The starting design was an antibody Fv modelled against a DUF6074 family protein from Brevundimonas. All structures and binding changes described here were computed, and none was measured in the lab.

Target sequence: MAEMIPFPLAARRRFIDRQAAVALGMKADSGERHILRTVQQQADILLRKGVSPDRVHRESASLEAELRAALWRAVLTPGGAI

Starting design: VH: QVQLQESGPGLVKPSETLSLTCTVSGFSDGYYLDHWVRQAPGKGLEWLGVIFPGGSPTYNTPFTSRLTISVDTSKNQFSLKLSSVTAADTAVYYCARTEKGAIDHWGQGTLVTVSS VL: EIVLTQSPDFQSVTPKEKVTITCRASQSVENFLHWYQQKPDQSPKLLIKHVSTLLSGIPSRFSGSGSGTDFTLTINSLEAEDAATYYCQQDLDPPVTFGQGTKLEIK

Co-folded model of the target and the binder:
């Protein structure tokens, strides 16, 4: 039985950069909630599409890692340029 | 504005866990990153890791198996635990914050000595 | 990991002279390069961020320049209070790394 294999969430560069920029424009606690909500929303979409829970977990972790990397760059860029 | 202060035991026995807390006072307007940095006596600065405000940490590679960084937002604190210490872990430990594009706030540092 | 190599390791300098400290990165750090001053028994103090941006309260005799892999901290006319160890630091990507330090002493 073939598993549903989605397009990798972590490969969505434009989406990831946009979400990191949104979080940067918030206060720290709101920005953190935005990151975690984004990951959860994408995880829920994959579950509804029939992606296995184990793969959803791996995809969510990869997405969060890329969001954190993008946020790192955004926080450290002079003037907050994106 | 923002002030950071390290606290914790100054003497730790070999093989035990070094545990430090950084208390943050003052107000940050924006997004920030909190760091632990150490300095062995007479040596340079060594970055240990960072933690995002919500508690997601990143560790320097040599420490990934021994280091835990965590936050307690209710107390405005973040913490370091370094397990299985040896004499090589003797250092001044600094907490620090990146607020405006660089590490622009540092605690005063606390010496931790690992000795029998 | 991006290695930062400073030169010199140590320099003894007469007051009023110009001091130049270099920092070379093992790969480009773009402009994510910062300079710190650390006096004996004190915490590091951020002097310059993003290569050349002087922090408020830092004397104008300090300046920074460079890009990519080669960076310079300059103290135009050394004062006695500038005796310290100076570090470059990059944060383009984790892990954050520091140069090994340059110790300046007054003759």
């Amino acid at each position: 039985m073939a598993e549903m294999i989605p397009f990798p969430l972590a490969a969505r560069r434009r989406f990831i950069d946009r979400q990191a920029a949104v979080a940067l424009g918030m206060k720290a606690d709101s920005g953190e909630r935005h990151i975690l909500r984004t990951v959860q929303q994408q995880a829920d979409i994959l579950l509804r599409k029939g992606v296995s829970p184990d793969r959803v977990h791996r995809e969510s972790a990869s997405l969060e890692a890329e969001l954190r990397a993008a946020l790192w760059r955004a926080v450290l860029t002079p003037g907050g340029a994106i | 504005q923002v002030q950071l202060q390290e606290s914790g035991p100054g003497l730790v026995k070999p093989s035990e866990t070094l545990s430090l807390t950084c208390t943050v006072s003052g107000f940050s307007d924006g997004y920030y990153l909190d760091h632990w940095v150490r300095q062995a006596p007479g040596k340079g600065l060594e970055w240990l890791g960072v933690i995002f405000p919500g508690g997601s940490p990143t560790y320097n590679t040599p420490f990934t198996s021994r280091l835990t960084i965590s936050v307690d937002t209710s107390k405005n604190q973040f913490s370091l635990k370094l397990s299985s210490v040896t004499a090589a872990d003797t250092a001044v430990y600094y907490c620090a914050r990146t607020e405006k594009g660089a590490i622009d706030h540092w605690g005063q540092g606390t010496l931790v000595t690992v000795s029998s | 990991e991006i290695v930062l190599t400073q030169s010199p390791d140590f320099q003894s300098v007469t007051p009023k002279e110009k001091v130049t400290i270099t920092c070379r990165a093992s790969q480009s750090v773009e402009n994510f390069l910062h300079w710190y001053q650390q006096k004996p028994d004190q915490s590091p103090k951020l002097l310059i961020k993003h290569v050349s941006t002087l922090l408020s309260g830092i004397p104008s005799r300090f300046s920074g320049s460079g890009s990519g892999t080669d960076f310079t901290l300059t103290i135009n006319s050394l004062e006695a209070e500038d005796a310290a160890t100076y570090y470059c630091q990059q944060d383009l990507d984790p892990p954050v790394t520091f140069g090994q330090g340059t110790k300046l002493e007054i003759k």

Numbering runs sequentially along each chain. H: and L: mark the binder's heavy and light chains, and unprefixed residues belong to the target.

The Fv sat on a mostly helical surface. H:Tyr31 lay between two target segments, one carrying Ala28, Gly31 and Glu32, the other Leu71 and Val75. H:Leu33, H:Val50, L:Pro94 and L:Val96 surrounded Trp72, while H:Phe52 and H:Ser56 met Arg68. The light chain also covered Leu76, Thr77 and Pro78, where a helix gives way to a loop, and L:Asp93 formed a salt bridge with Arg73. This design was the first baseline.

## Round 1: L:F32L

L:F32L replaced a CDR-L1 ring that rested against Leu76 and Thr77. Predicted binding was essentially unchanged, and the baseline stayed. The leucine only grazed Arg73, Leu76 and Pro78, while L:Glu30 gained a salt bridge with Arg73, which may have offset the lost packing.

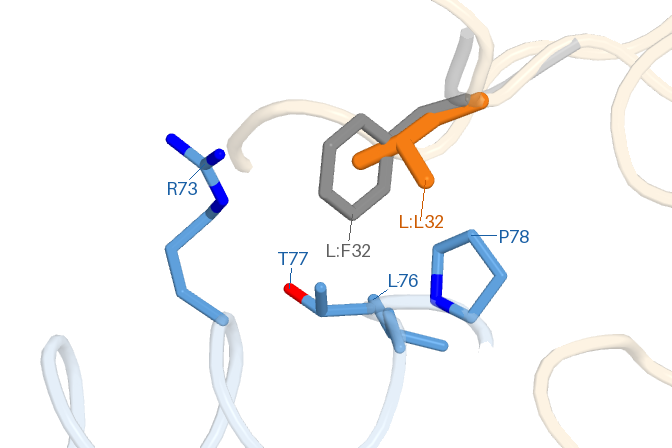
L:F32L beside Arg73, Leu76, Thr77 and Pro78, with the old side chain in gray, the new one in orange and target residues in blue. These views use one predicted model apiece and draw its polar contacts as dashes; the discussion ignores those that don't recur across predictions.

## Round 2: H:Y31G + H:S56R + L:V96I

H:Tyr31 had spanned both target segments and hydrogen-bonded to Glu32, H:Ser56 had touched Arg68, and L:Val96 had touched Trp72. Together the mutations were predicted to weaken binding greatly, and they were dropped. The variant could not be placed reliably on the target. Removing the tyrosine ring and putting an arginine beside the positive Arg68 were both plausible costs, but no mutation was isolated.

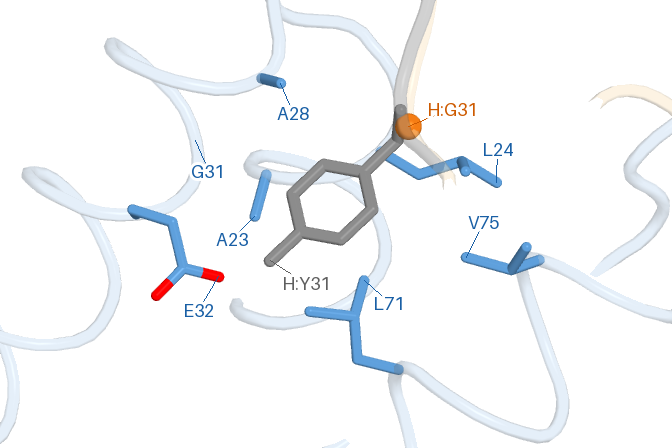
H:Y31G, with the variant laid onto the earlier design's pose, near Ala28, Glu32, Leu71 and Val75.

## Round 3: H:Y31W + H:G101N + L:L92V

The same tyrosine was enlarged, along with H:Gly101 in CDR-H3, which had only brushed Val75 and Leu76. The third mutation shortened L:Leu92, which had lain against Arg73 and bonded to it through its own backbone. The modelled interface improved, and all three mutations entered the baseline.

H:Trp31 gave up the Glu32 contact but extended the packing to Ala23 and Leu24, with hydrogen bonds to their backbones and that of Met26. H:Asn101 bonded to the backbone of Val75 and Thr77 and lay along Leu76 to Pro78. L:Val92 made little contact, and L:Glu30 paired with Arg73, while H:Tyr32, H:Phe52 and H:Pro53 each lost a contact. The broader ring and the new amide were likely contributors, although this round could not separate them.

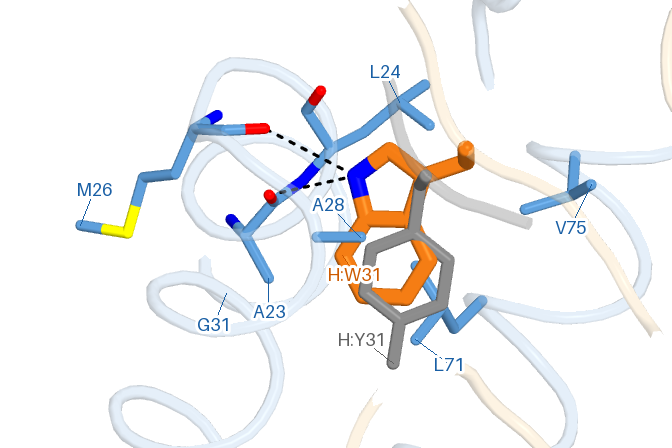
H:Y31W among Ala23, Leu24, Met26, Ala28, Gly31, Leu71 and Val75.

## Round 4: H:F52H

H:F52H put a smaller, more polar ring in CDR-H2, where phenylalanine had contacted Leu71 and Trp72. The mutation was predicted to be neutral and was not kept. Histidine made only glancing contact with Glu32 and Arg68, suggesting that the phenylalanine's packing contributed little in this baseline.

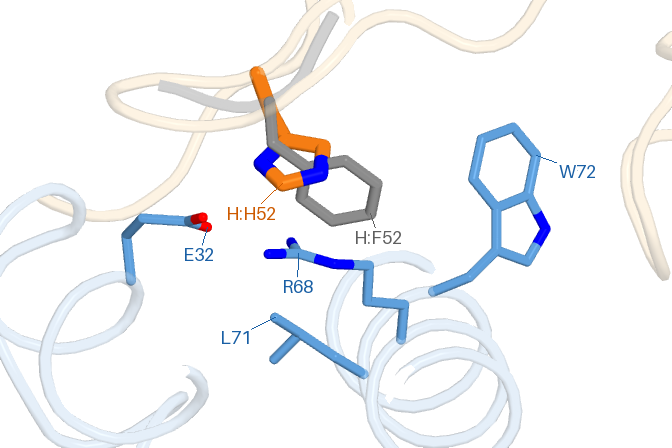
H:F52H with Glu32, Arg68, Leu71 and Trp72.

## Round 5: H:G54P

H:G54P stiffened CDR-H2 at a glycine that scarcely reached Glu32. Predicted binding held steady, so glycine remained. Proline settled against Asp29 and Glu32, but H:Leu33 lost Val75 and H:Pro53 lost Ala28, in what may have been an even trade.

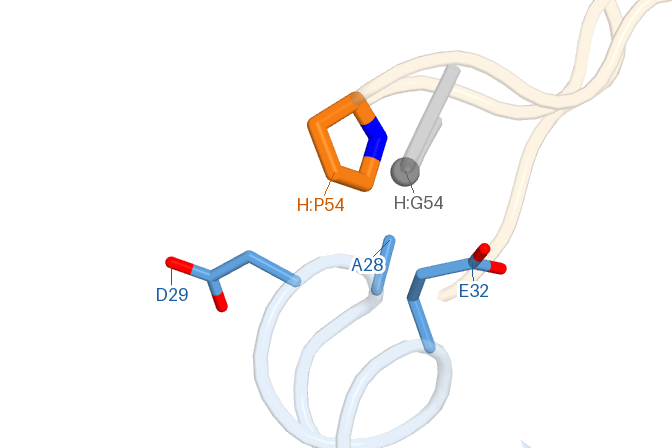
H:G54P next to Ala28, Asp29 and Glu32.

## Round 6: H:G54K + H:N101F + L:D91V

These mutations replaced the glycine near Glu32, the asparagine bonded to Val75 and Thr77, and L:Asp91, which touched Leu76 and hydrogen-bonded through its backbone to Trp72. Predicted binding was sharply reduced, and the set was discarded. No dependable binding geometry emerged. Phenylalanine cannot reproduce an amide's hydrogen bonds, but either of the other mutations could also have caused the loss.

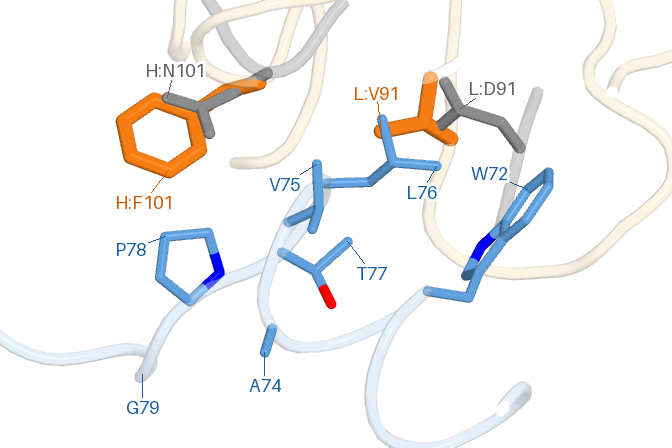
H:N101F and L:D91V with Trp72 and the stretch from Ala74 to Gly79.

## Round 7: L:V92W

L:V92W placed a large ring where valine had lightly touched Trp72 and Arg73. The modelled interface neither improved nor deteriorated appreciably, and valine stayed. Tryptophan lay against Arg73 and restored the backbone hydrogen bond to it, and L:Phe32 gained Thr77, but the L:Glu30 salt bridge disappeared. The two ways of engaging Arg73 appeared roughly equivalent.

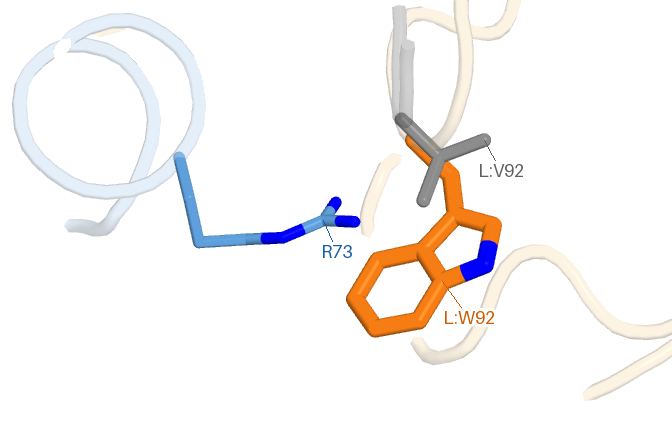
L:V92W beside Arg73.

## Round 8: H:W31T + H:F52W + L:V92G

H:Trp31 had bridged the two target segments, H:Phe52 had met Leu71 and Trp72, and L:Val92 had sat at the fringe near Arg73. Changing all three was predicted to be strongly deleterious, and the baseline stood. The variant's placement was too uncertain to yield contacts. As in round 2, a large loss accompanied removal of the H:31 ring, which suggested a need for aromatic bulk there, though other mutations were present both times.

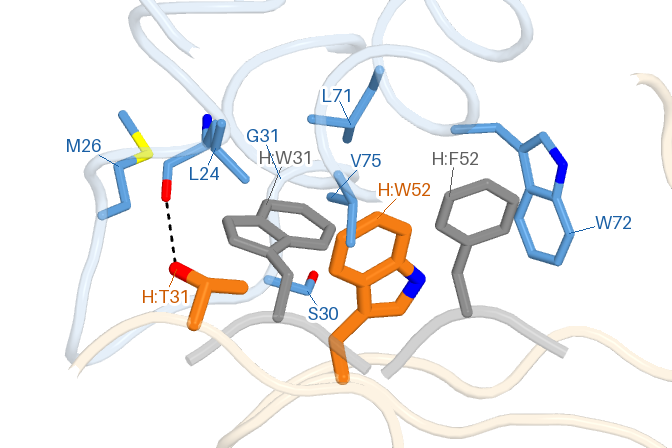
H:W31T and H:F52W near Leu24, Met26, Leu71, Trp72 and Val75.

## Round 9: L:D91T

L:D91T altered only the CDR-L3 aspartate that contacted Trp72 and Leu76. The modelled interface deteriorated severely, leaving no trustworthy pose, and aspartate was retained. The contacts did not readily explain this, since threonine could in principle make the same backbone bond. Its branched side chain may have disturbed the loop, or the carboxylate may have supported the loop's shape.

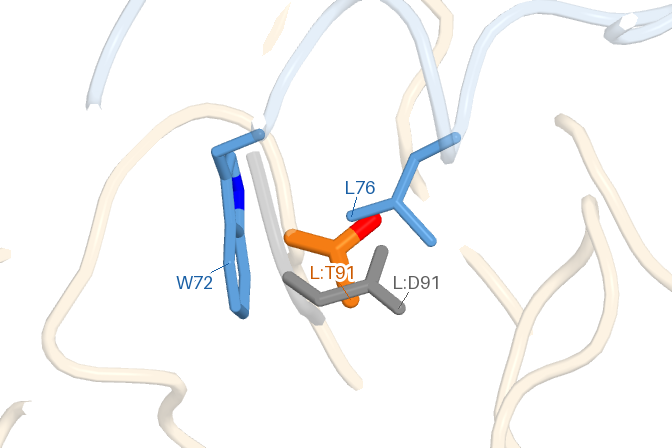
L:D91T with Trp72 and Leu76.

## Round 10: L:P94W

L:P94W exchanged a CDR-L3 proline resting on Trp72 for a much larger residue. It was predicted to strengthen binding and joined the baseline. The tryptophan kept Trp72 and reached Arg68 and Ala69, one helical turn away. H:Trp31 and H:Pro53 picked up Glu32, and H:Phe52 regained Arg68. Wider coverage of the helix apparently outweighed the loss of the salt bridge between L:Asp93 and Arg73.

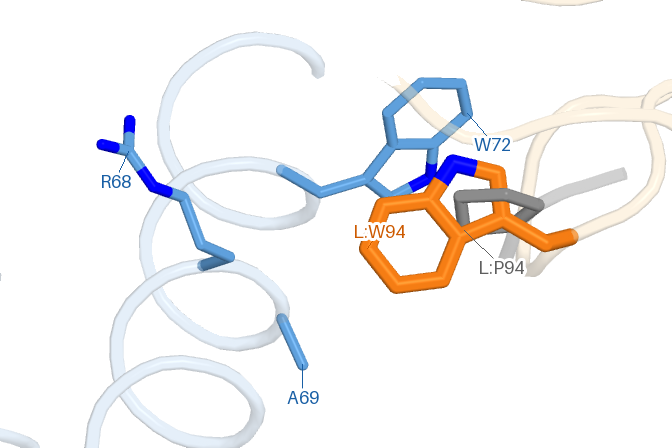
L:P94W against Arg68, Ala69 and Trp72.

## Round 11: H:N101G

H:N101G restored the starting glycine in place of the asparagine that ran along Val75 to Pro78. Predicted binding was greatly reduced, so asparagine stayed. Glycine merely skimmed Val75 and Leu76, and both hydrogen bonds to the target backbone vanished. Elsewhere, H:Ser56 gained a bond to Arg68 and H:Gly54 lost one to Glu32.

This reversal isolated one mutation from round 3 and showed that it mattered in the current baseline. Helix ends expose unpaired backbone groups, which the short amide probably helped to satisfy.

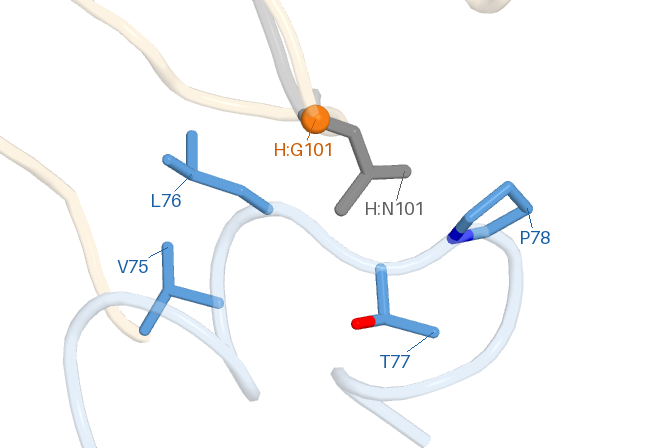
H:N101G beside Val75, Leu76, Thr77 and Pro78.

## Round 12: H:T98M

H:T98M lengthened a CDR-H3 residue that had made only faint contact with Leu76. The mutation was predicted to be highly deleterious and was set aside. With no reliable pose, the cause remained uncertain. Methionine may have crowded Leu76 or displaced the loop carrying H:Asn101, since a light contact need not mean spare room.

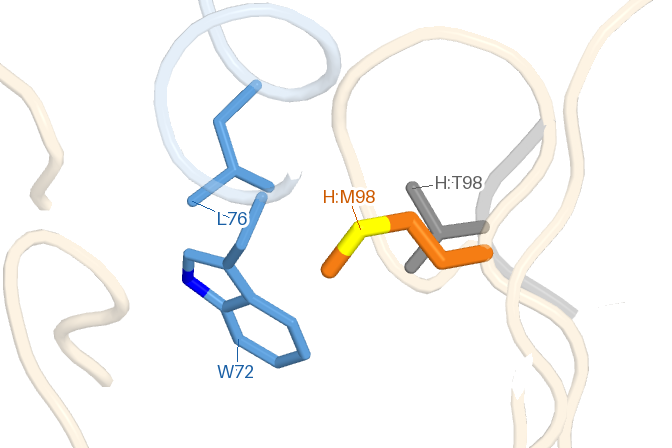
H:T98M near Trp72 and Leu76.

## Round 13: H:F52Y + H:N101Q + L:V96P

H:Phe52 had contacted Arg68 and Leu71, H:Asn101 had bonded to the helix end, and L:Val96 had flanked Trp72. With all three replaced, the modelled interface deteriorated drastically, and none was carried forward. The complex had no well-defined arrangement. Glutamine's extra carbon could have misplaced the amide, but proline's backbone constraint or tyrosine's hydroxyl could also have been responsible.

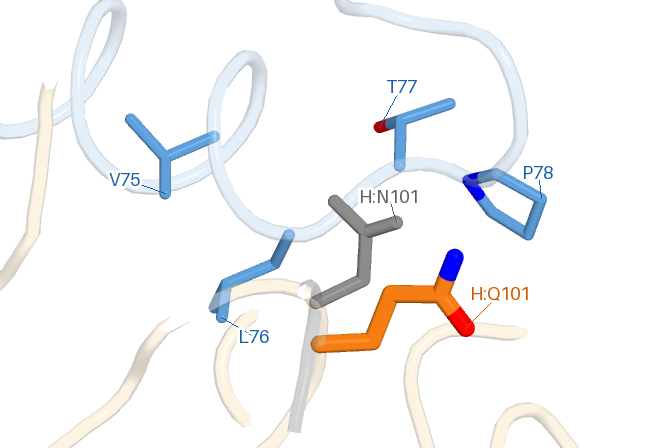
H:N101Q with Val75, Leu76, Thr77 and Pro78.

## Round 14: L:H50Y

L:H50Y replaced the CDR-L2 histidine that hydrogen-bonded to the Leu76 backbone and leaned on Pro78. It was predicted to weaken binding severely, and histidine remained. The variant's contacts could not be assigned with confidence. Tyrosine holds its polar group farther out, so it probably could not make the same bond in the same space.

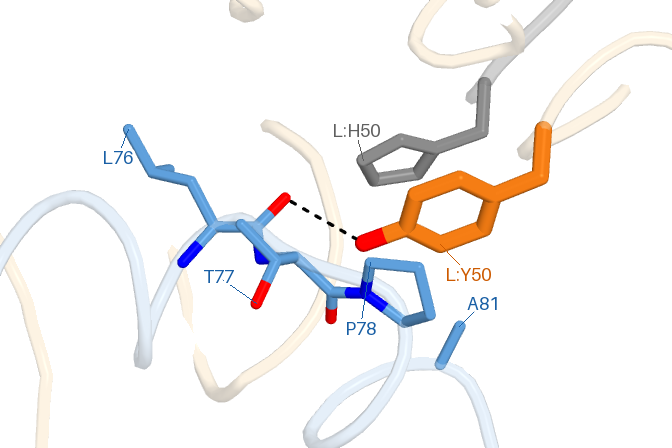
L:H50Y near Leu76, Thr77, Pro78 and Ala81.

## Round 15: H:T58I

H:T58I put a nonpolar side chain at a CDR-H2 position with no consistent target contact. Predicted binding improved, and the mutation was kept. Isoleucine made no consistent contact either, and H:Ser56 lost its packing against Arg68. The contacts did not explain the gain, though an indirect effect on the loop was possible.

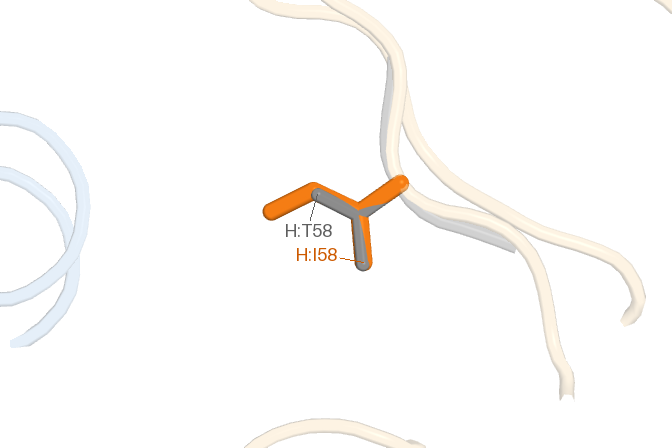
H:T58I, with no target residue close enough to be drawn.

## The final design

The best design carried H:Y31W + H:T58I + H:G101N + L:L92V + L:P94W. Its predicted binding was greatly improved over the start, and its interface was modelled with confidence.

Final design: VH: QVQLQESGPGLVKPSETLSLTCTVSGFSDGWYLDHWVRQAPGKGLEWLGVIFPGGSPIYNTPFTSRLTISVDTSKNQFSLKLSSVTAADTAVYYCARTEKNAIDHWGQGTLVTVSS VL: EIVLTQSPDFQSVTPKEKVTITCRASQSVENFLHWYQQKPDQSPKLLIKHVSTLLSGIPSRFSGSGSGTDFTLTINSLEAEDAATYYCQQDVDWPVTFGQGTKLEIK

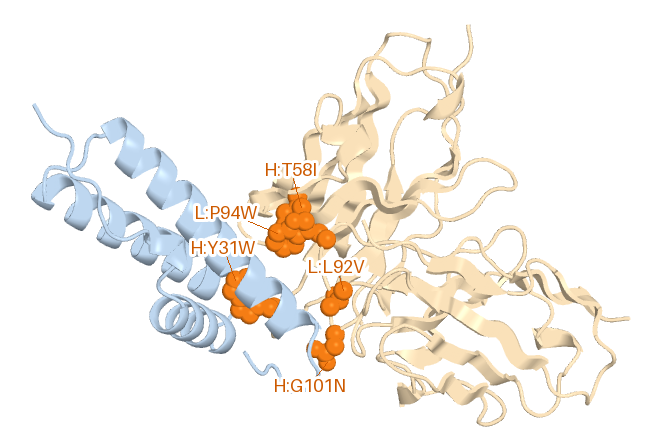
The whole final complex, with the target in pale blue, the binder in pale orange and side chains that differ from the start as orange spheres.

The predictions favored broad aromatic side chains on the helices and compact polar ones at the helix end. Tryptophan at H:31 bridged Ala23 and Leu24 to Leu71 and Val75. Tryptophan at L:94 covered Arg68 and Ala69 and joined H:Leu33, H:Val50 and L:Val96 around Trp72. H:Asn101 and L:His50 hydrogen-bonded to the backbone from Val75 to Thr77, with L:Asp91 and H:Thr98 fitted against Leu76. Isoleucine was preferred at H:58 for reasons that remained unclear.

Positions L:32, L:92, H:52 and H:54 each tolerated the single mutation tried there, without predicted gain. The predictions argued against shrinking H:31, although that evidence came only from combined mutations. They argued most clearly against disturbing the residues around Leu76, where glycine at H:101, methionine at H:98, threonine at L:91 and tyrosine at L:50 each caused a large predicted loss on its own.